# Binding a helical face of a STAS domain

The target, a STAS domain-containing protein from Actinomycetota, offers a largely helical surface where leucines and aromatic rings lie among charged side chains and exposed backbone groups. The chemical problem is to cover the nonpolar parts while leaving the polar ones with partners or with water. Our binder is a 63-residue minibinder that meets this surface with its helices 2 and 3.

Target sequence: MNVIESAIGGVPLVVVEGDLDYSSKQEARDAVGEIFQGPFPPTSLLFDLTDCTFLDSGGLGVLLYALAQLPDHGWLGIIGASAGTNRVLTYTGFLDHERVRFFSSRSDAAATLAREKKLLQTRDRERMK

Starting binder sequence: SIFEELRRLIASGDLRIIREAFRLFAEYYVRVYKDGEATDEEMEEMEELLEEILEAIFRRASQ

Modelled complex:
């Protein structure tokens, strides 16, 4: 399993390549921990599971750990995956959590976040008046 | 205990009840991490319970 850190729309992104499972969960958990141990812990985090080939209870544990690191007003975003991985997320009800967001692709996430940023900029400009 | 309650819900055999057990487990897991109170033993027990919930969900969802 490879974990690559990046960002979309200013939101940190953890890219998972390969299995996110019991045997690989510690590496992913460490990557999340490092993000939140920095001087500017984020309020939201994205996991890109597009190239994630397998997800089990160990992997769900990592996603729950990430959700726990976020503040109550923050959210965890999941970017789409194989049919099998999406089935795990759907059947467990993980995606029903009010602080969990789903995006079908990086493009979907980027477009959504850009639109939200513009809406916030409009509000901020109005409040300055 | 929350673990005994969750295991009782899993034992119901009803997928709707077992998914509710997962929702309750997820909320408890997040709270325990935020409070910083879980021991290594409690974390291991939570991971075992997560496996039990997942297995129960998939066993029922395949029917």

All structures and outcomes here come from computation, and none has been measured. Each design is made from the best one so far, the working design, and compared with it. Swaps are always in the binder.

## The nonpolar centre

We begin with F22I/V30A in helix 2. The binder's F22 rests on target T92, G93 and F94, and its V30 on target L67 and A68. Predicted binding is much weaker, and the pair is dropped. No reliable bound arrangement emerges. Both swaps shrink a nonpolar contact residue, which may leave the surface poorly covered, but their effects cannot be separated.

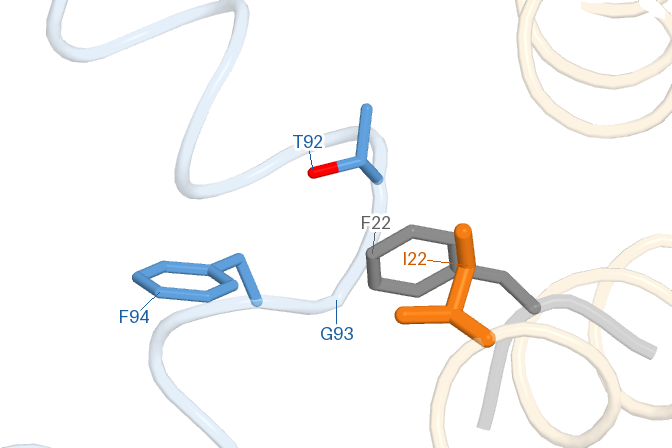
F22I beside target T92, G93 and F94, with the old side chain gray, the new one orange and target residues blue. Dashes in these pictures mark polar contacts in a single prediction; the text counts only contacts that most of the models share.

Y29L replaces a binder ring that lies against target L64. The swap is predicted to be neutral, so tyrosine stays. Leucine only grazes L64, and binder F25 loses its contact there, while binder A26 and Y33 move onto it. These neighbours may make up the difference.

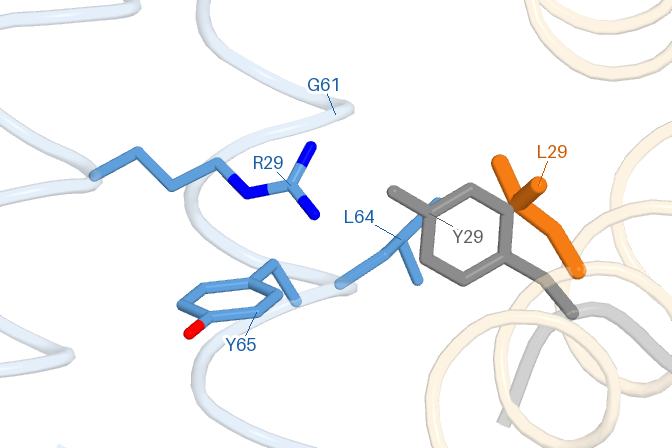
Y29L with target R29, G61, L64 and Y65.

In helix 3, L54I alters a residue touching target D56 and S57. Predicted binding is essentially unchanged, and the working design keeps leucine. Isoleucine reaches target S57, L60 and T92, suggesting that either nonpolar shape can serve here.

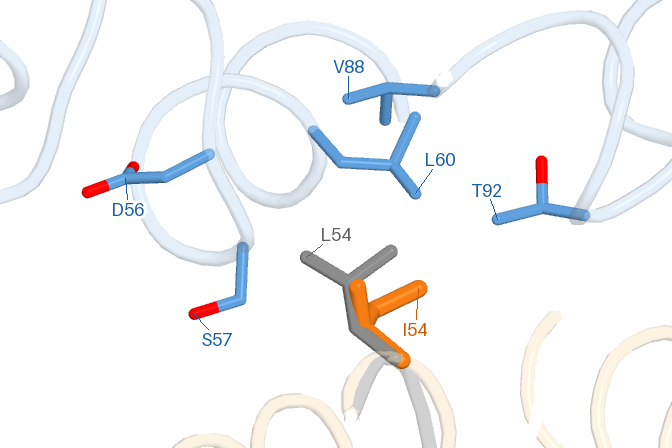
L54I among target D56, S57, L60, V88 and T92.

V30I adds a carbon to the side chain that meets target L67 and A68. The calculation favors it, and it enters the working design. Isoleucine keeps both partners, while binder F22 trades target G93 for L60. The larger side chain probably fills this nonpolar spot more completely.

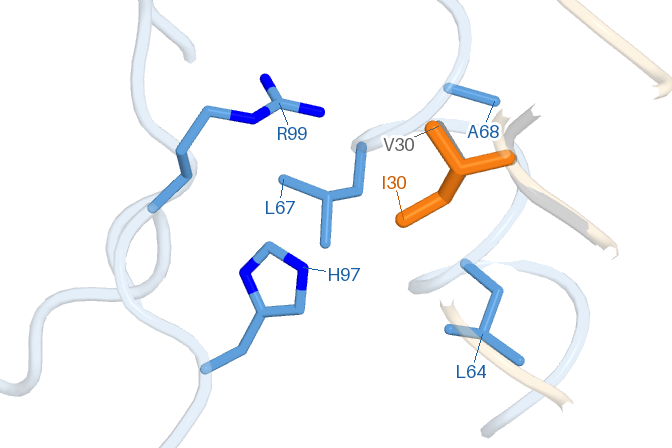
V30I near target L64, L67, A68, H97 and R99.

F25M/Y29D/I57T/F58N involves both helices. Binder F25 and Y29 cover target L64, binder I57 lies on target Y91 and T92, and binder F58 on target R87, V88 and Y91. The combination is predicted to destabilize the complex greatly and is discarded. The new M25 and D29 scarcely reach L64, T57 retains only Y91, and N58 finds no lasting partner. A general loss of nonpolar cover is the likely cause, though no single swap can be blamed.

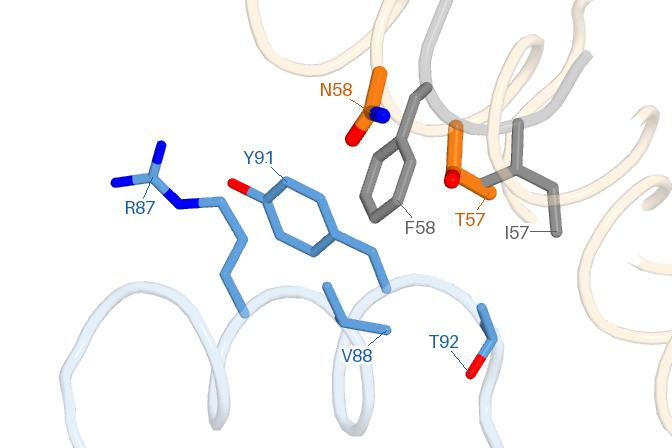
I57T and F58N facing target R87, V88, Y91 and T92.

F22E puts a carboxylate in place of the ring now touching target L60, T92 and F94. The calculation strongly disfavors it, so phenylalanine remains. The binder has no dependable placement on the target. Presumably this patch cannot repay the cost of stripping water from a charge.

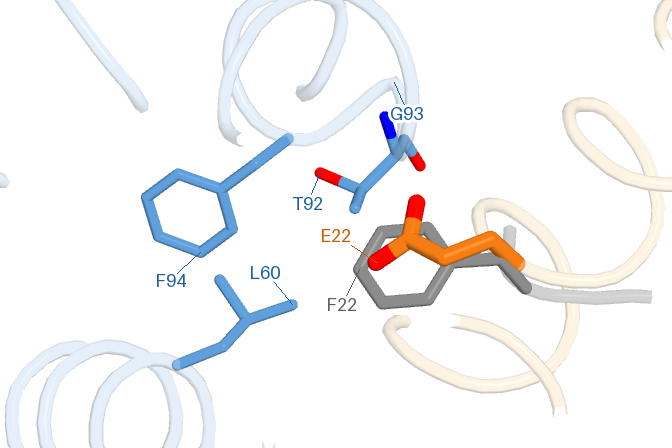
F22E with target L60, T92, G93 and F94.

With L54K, the old leucine's partners are target D56, S57 and T92. Predicted binding is weaker, and the swap is not kept. Lysine lies along target D56, S57 and L60 but forms no salt bridge with the aspartate. Binder F22 also loses L60, and binder F25 loses L64. An uncompensated charge seems to suit this position less well than leucine or isoleucine.

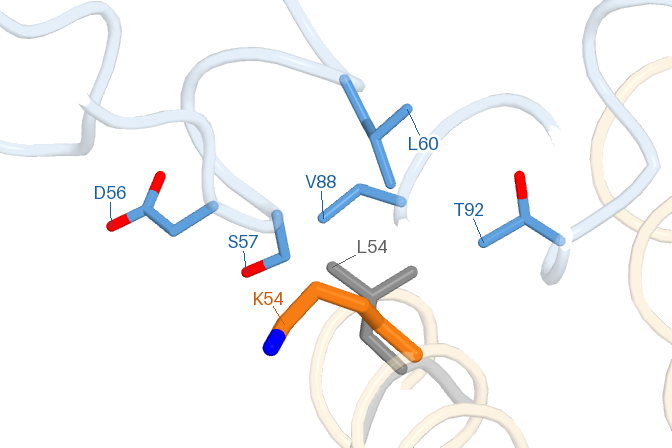
L54K among target D56, S57, L60, V88 and T92.

## The polar rim and its neighbours

R19P concerns a binder arginine that hydrogen-bonds to the backbone of target T90 and Y91 and forms a salt bridge with target D96. The swap is predicted to be highly deleterious and is rejected. The complex cannot be modelled with confidence. Proline has no hydrogen bond to donate and may also distort helix 2.

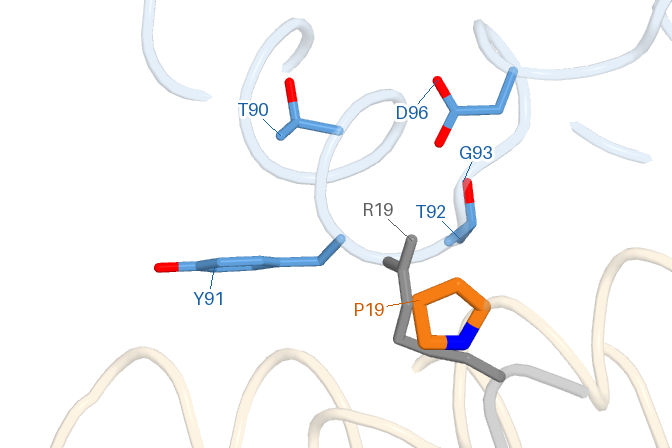
R19P beside target T90, Y91, T92, G93 and D96.

E44R reverses the charge of a helix 3 residue that has no persistent target partner. Predicted binding hardly moves, and glutamate is retained. Arginine finds no steady partner either, so the position probably faces solvent.

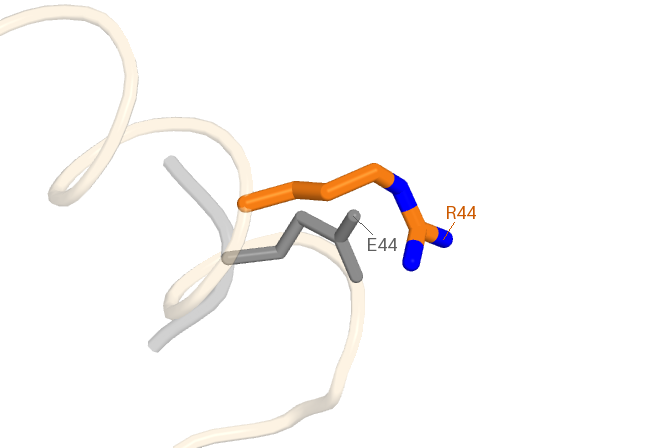
E44R, with no target residue near enough to be drawn.

R19Q/Y29F/I30R/L54S spans rim and centre. Binder R19 holds the target's T90 and Y91 backbone and D96, Y29 touches target L64, I30 touches target L67 and A68, and L54 touches target D56, S57 and T92. The calculation disfavors this design by a wide margin, and it is set aside. No trustworthy complex is obtained. Polar residues at 30 and 54 could spoil the packing, but the result judges no swap individually.

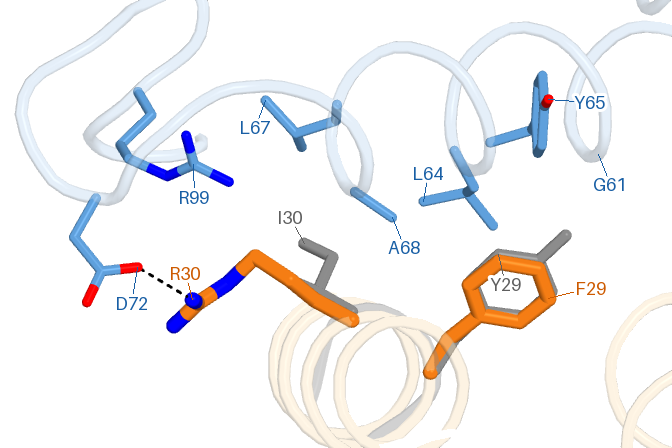
I30R and Y29F near target G61, L64, Y65, L67, A68, D72 and R99.

R19Y tries an aromatic ring in place of the arginine bonded to target D96 and the T90 and Y91 backbone. Predicted binding is far weaker, so arginine stays. Tyrosine leans on Y91 but makes none of the polar links. This suggests that packing cannot replace a well-placed hydrogen bond to the backbone.

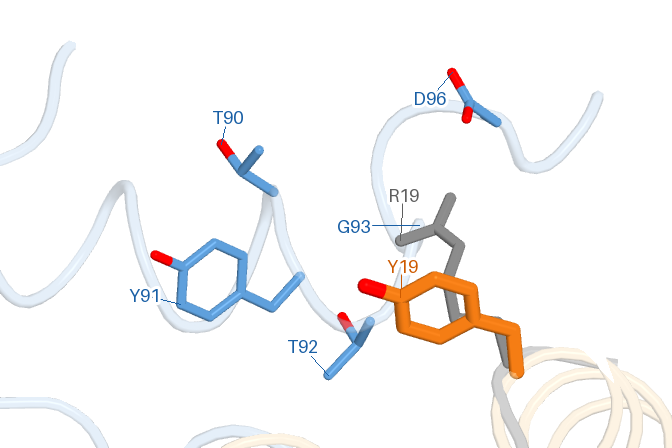
R19Y beside target T90, Y91, T92, G93 and D96.

E47M/L50E moves a negative charge one turn along helix 3. Binder E47 pairs with target K25 and R29, while binder L50 sits on target S57 and L60. A large destabilization of the complex is predicted, and neither swap is kept. The binder's position becomes uncertain. Removing the salt bridges and placing a charge against L60 could each contribute.

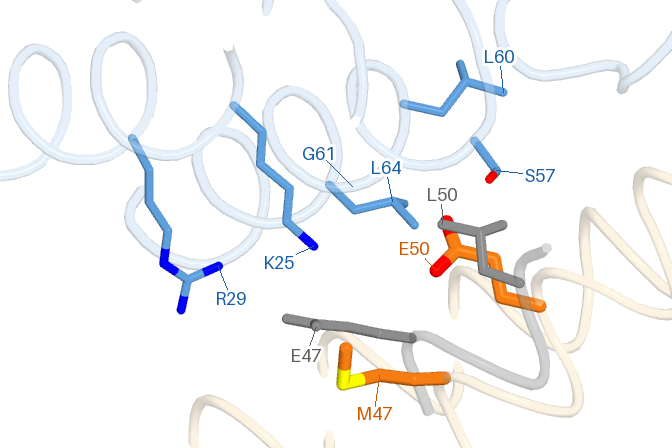
L50E and E47M with target K25, R29, S57, L60, G61 and L64.

## Along the two helices

F58L shortens the binder side chain that contacts target R87, V88 and Y91. This swap is predicted to be beneficial and joins the working design. Leucine only brushes Y91, while farther away binder Y29 gains a hydrogen bond to the backbone of target G61. The local contacts do not explain the gain, although a smaller residue might let the helices settle differently.

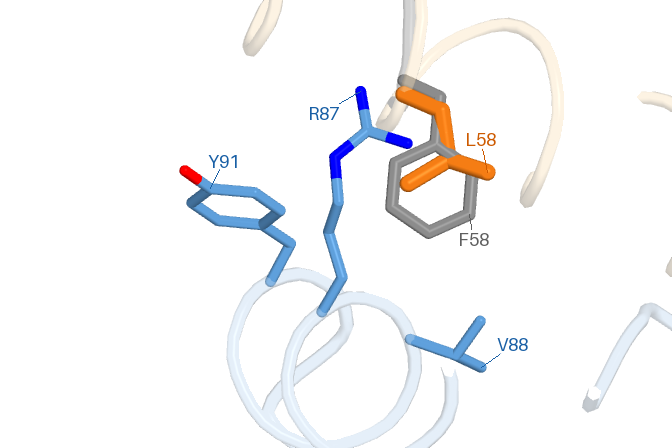
F58L facing target R87, V88 and Y91.

In I30M/L54D, the old isoleucine touches target L67 and A68, and the old leucine target D56, S57 and V88. Predicted binding falls sharply, and the working design stands. Methionine keeps both partners, whereas aspartate keeps only S57. Binder F25 loses target L64, and binder K34 loses its bond to the target L70 backbone. A carboxylate near target D56 is a plausible liability, but methionine's share is unknown.

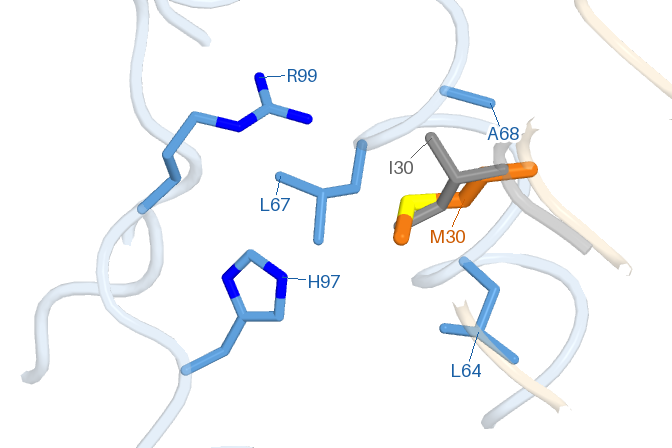
I30M near target L64, L67, A68, H97 and R99.

R19Q/Y33M alters two separated sites on helix 2. Binder R19 now packs against target Y91, bonds to its backbone and pairs with target D96. Binder Y33 hydrogen-bonds to target R29 and lies against it, Y65 and A68. Predicted binding is stronger, and both swaps are carried forward.

Glutamine preserves the Y91 backbone bond without the salt bridge, and methionine keeps Y65 and A68. Binder Y29 loses its bond to target G61. The contacts do not account for the improvement, and neither swap can claim it alone. Still, since proline and tyrosine lack the backbone bond, it appears to be the important feature at 19.

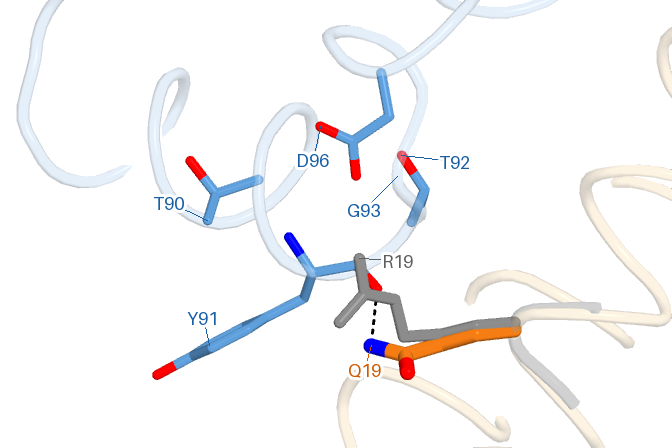
R19Q beside target T90, Y91, T92, G93 and D96.

Y29A/I57Q changes the binder tyrosine on target L64 and the binder isoleucine on target Y91 and T92. The pair is predicted to be severely deleterious and is left behind. Alanine makes no steady contact, and binder F25 also leaves L64, although binder M33 reaches it. Glutamine touches T92 and bonds to the Y91 backbone. That new bond apparently cannot offset the nonpolar surface lost from the two positions together.

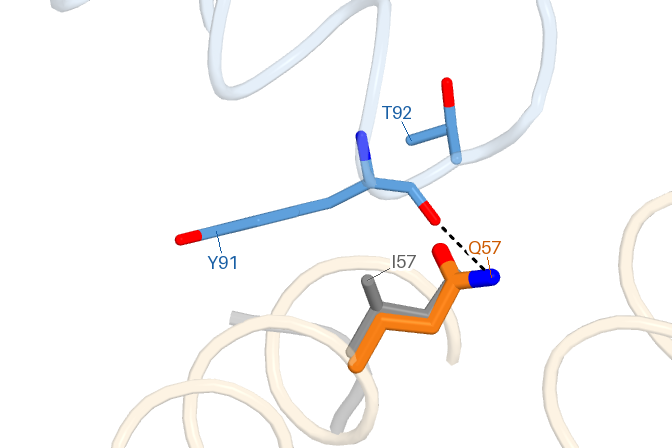
I57Q with target Y91 and T92.

D40P/M43E/L49V/E51D lies wholly in helix 3. Binder D40, M43 and L49 have no stable target partners, and E51 just reaches target S57. The set is predicted to stabilize the complex and becomes part of the working design. The new E43 forms a salt bridge with target R29, and D51 packs against and hydrogen-bonds to S57. Binder Y29 gains target Y65, while P40 and V49 remain out of contact. The added polar pairings may explain the gain, but none is tested alone.

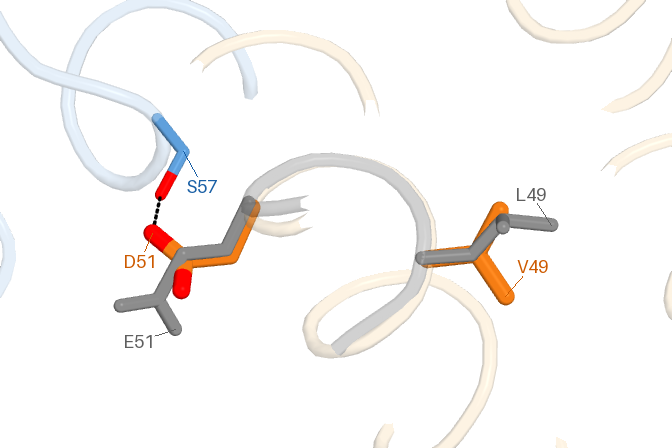
E51D and L49V with target S57.

F22Y/F25I/I30P/E47V replaces binder F22 on target T92 and F94, F25 on target L64, I30 on target L67, A68 and H97, and E47, the partner of target K25. Predicted binding is very much weaker, and the swaps are discarded. No convincing bound structure results. A proline within helix 2, altered aromatic packing and a missing salt bridge are all possible causes.

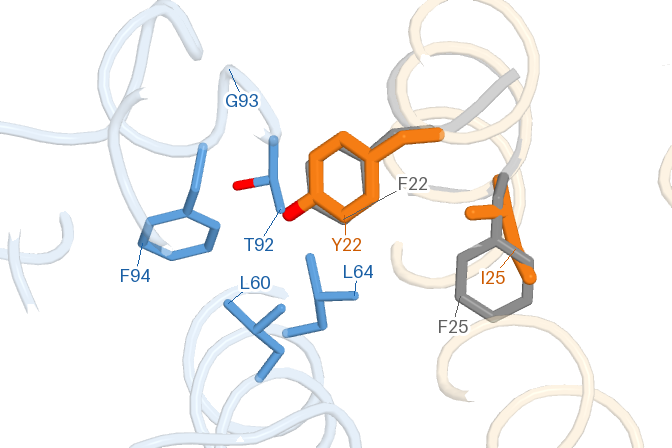
F22Y and F25I near target L60, L64, T92, G93 and F94.

## What this target wants

The best design overall carries R19Q/V30I/Y33M/D40P/M43E/L49V/E51D/F58L. Its predicted binding is far stronger than that of the starting binder, and its interface is modelled with confidence.

Final binder sequence: SIFEELRRLIASGDLRIIQEAFRLFAEYYIRVMKDGEATPEEEEEMEEVLDEILEAILRRASQ

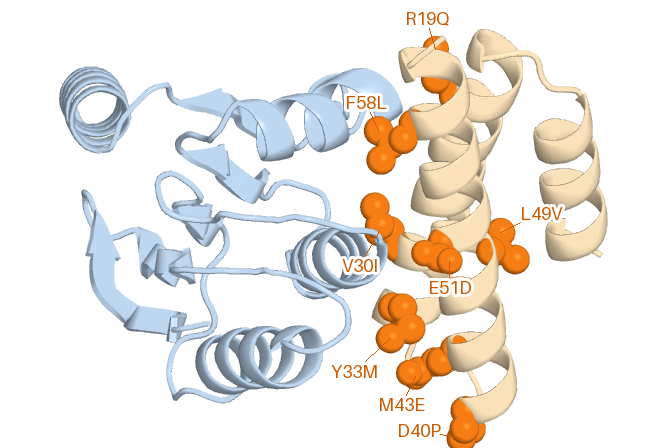
The final complex, with the target pale blue, the binder pale orange and side chains that differ from the start as orange spheres.

The predictions favor a nonpolar centre. On helix 2, this means phenylalanine at binder 22 against target T92 and F94, and isoleucine over valine at 30 against target L67 and A68. Binder F25 and Y29 cover target L64, with leucine tolerated at 29, and M33 meets target Y65. On helix 3, binder L50 and L54 cover target S57 and L60, with isoleucine acceptable at 54. Binder I57 and A61 rest on target Y91, and leucine is preferred to phenylalanine at 58.

At the rim, the calculations favor a donor such as glutamine or arginine at binder 19 for the target Y91 backbone. The best model also pairs binder K34 with target D72 and the L70 backbone, E43 with target R29, E47 with target K25, and D51 with target S57, though these pairings are not tested singly.

The clearest things to avoid, as predicted, are glutamate at binder 22, lysine at 54, and proline or tyrosine at 19. Designs that shrink several central side chains or make them polar are also disfavored, even when they gain a hydrogen bond.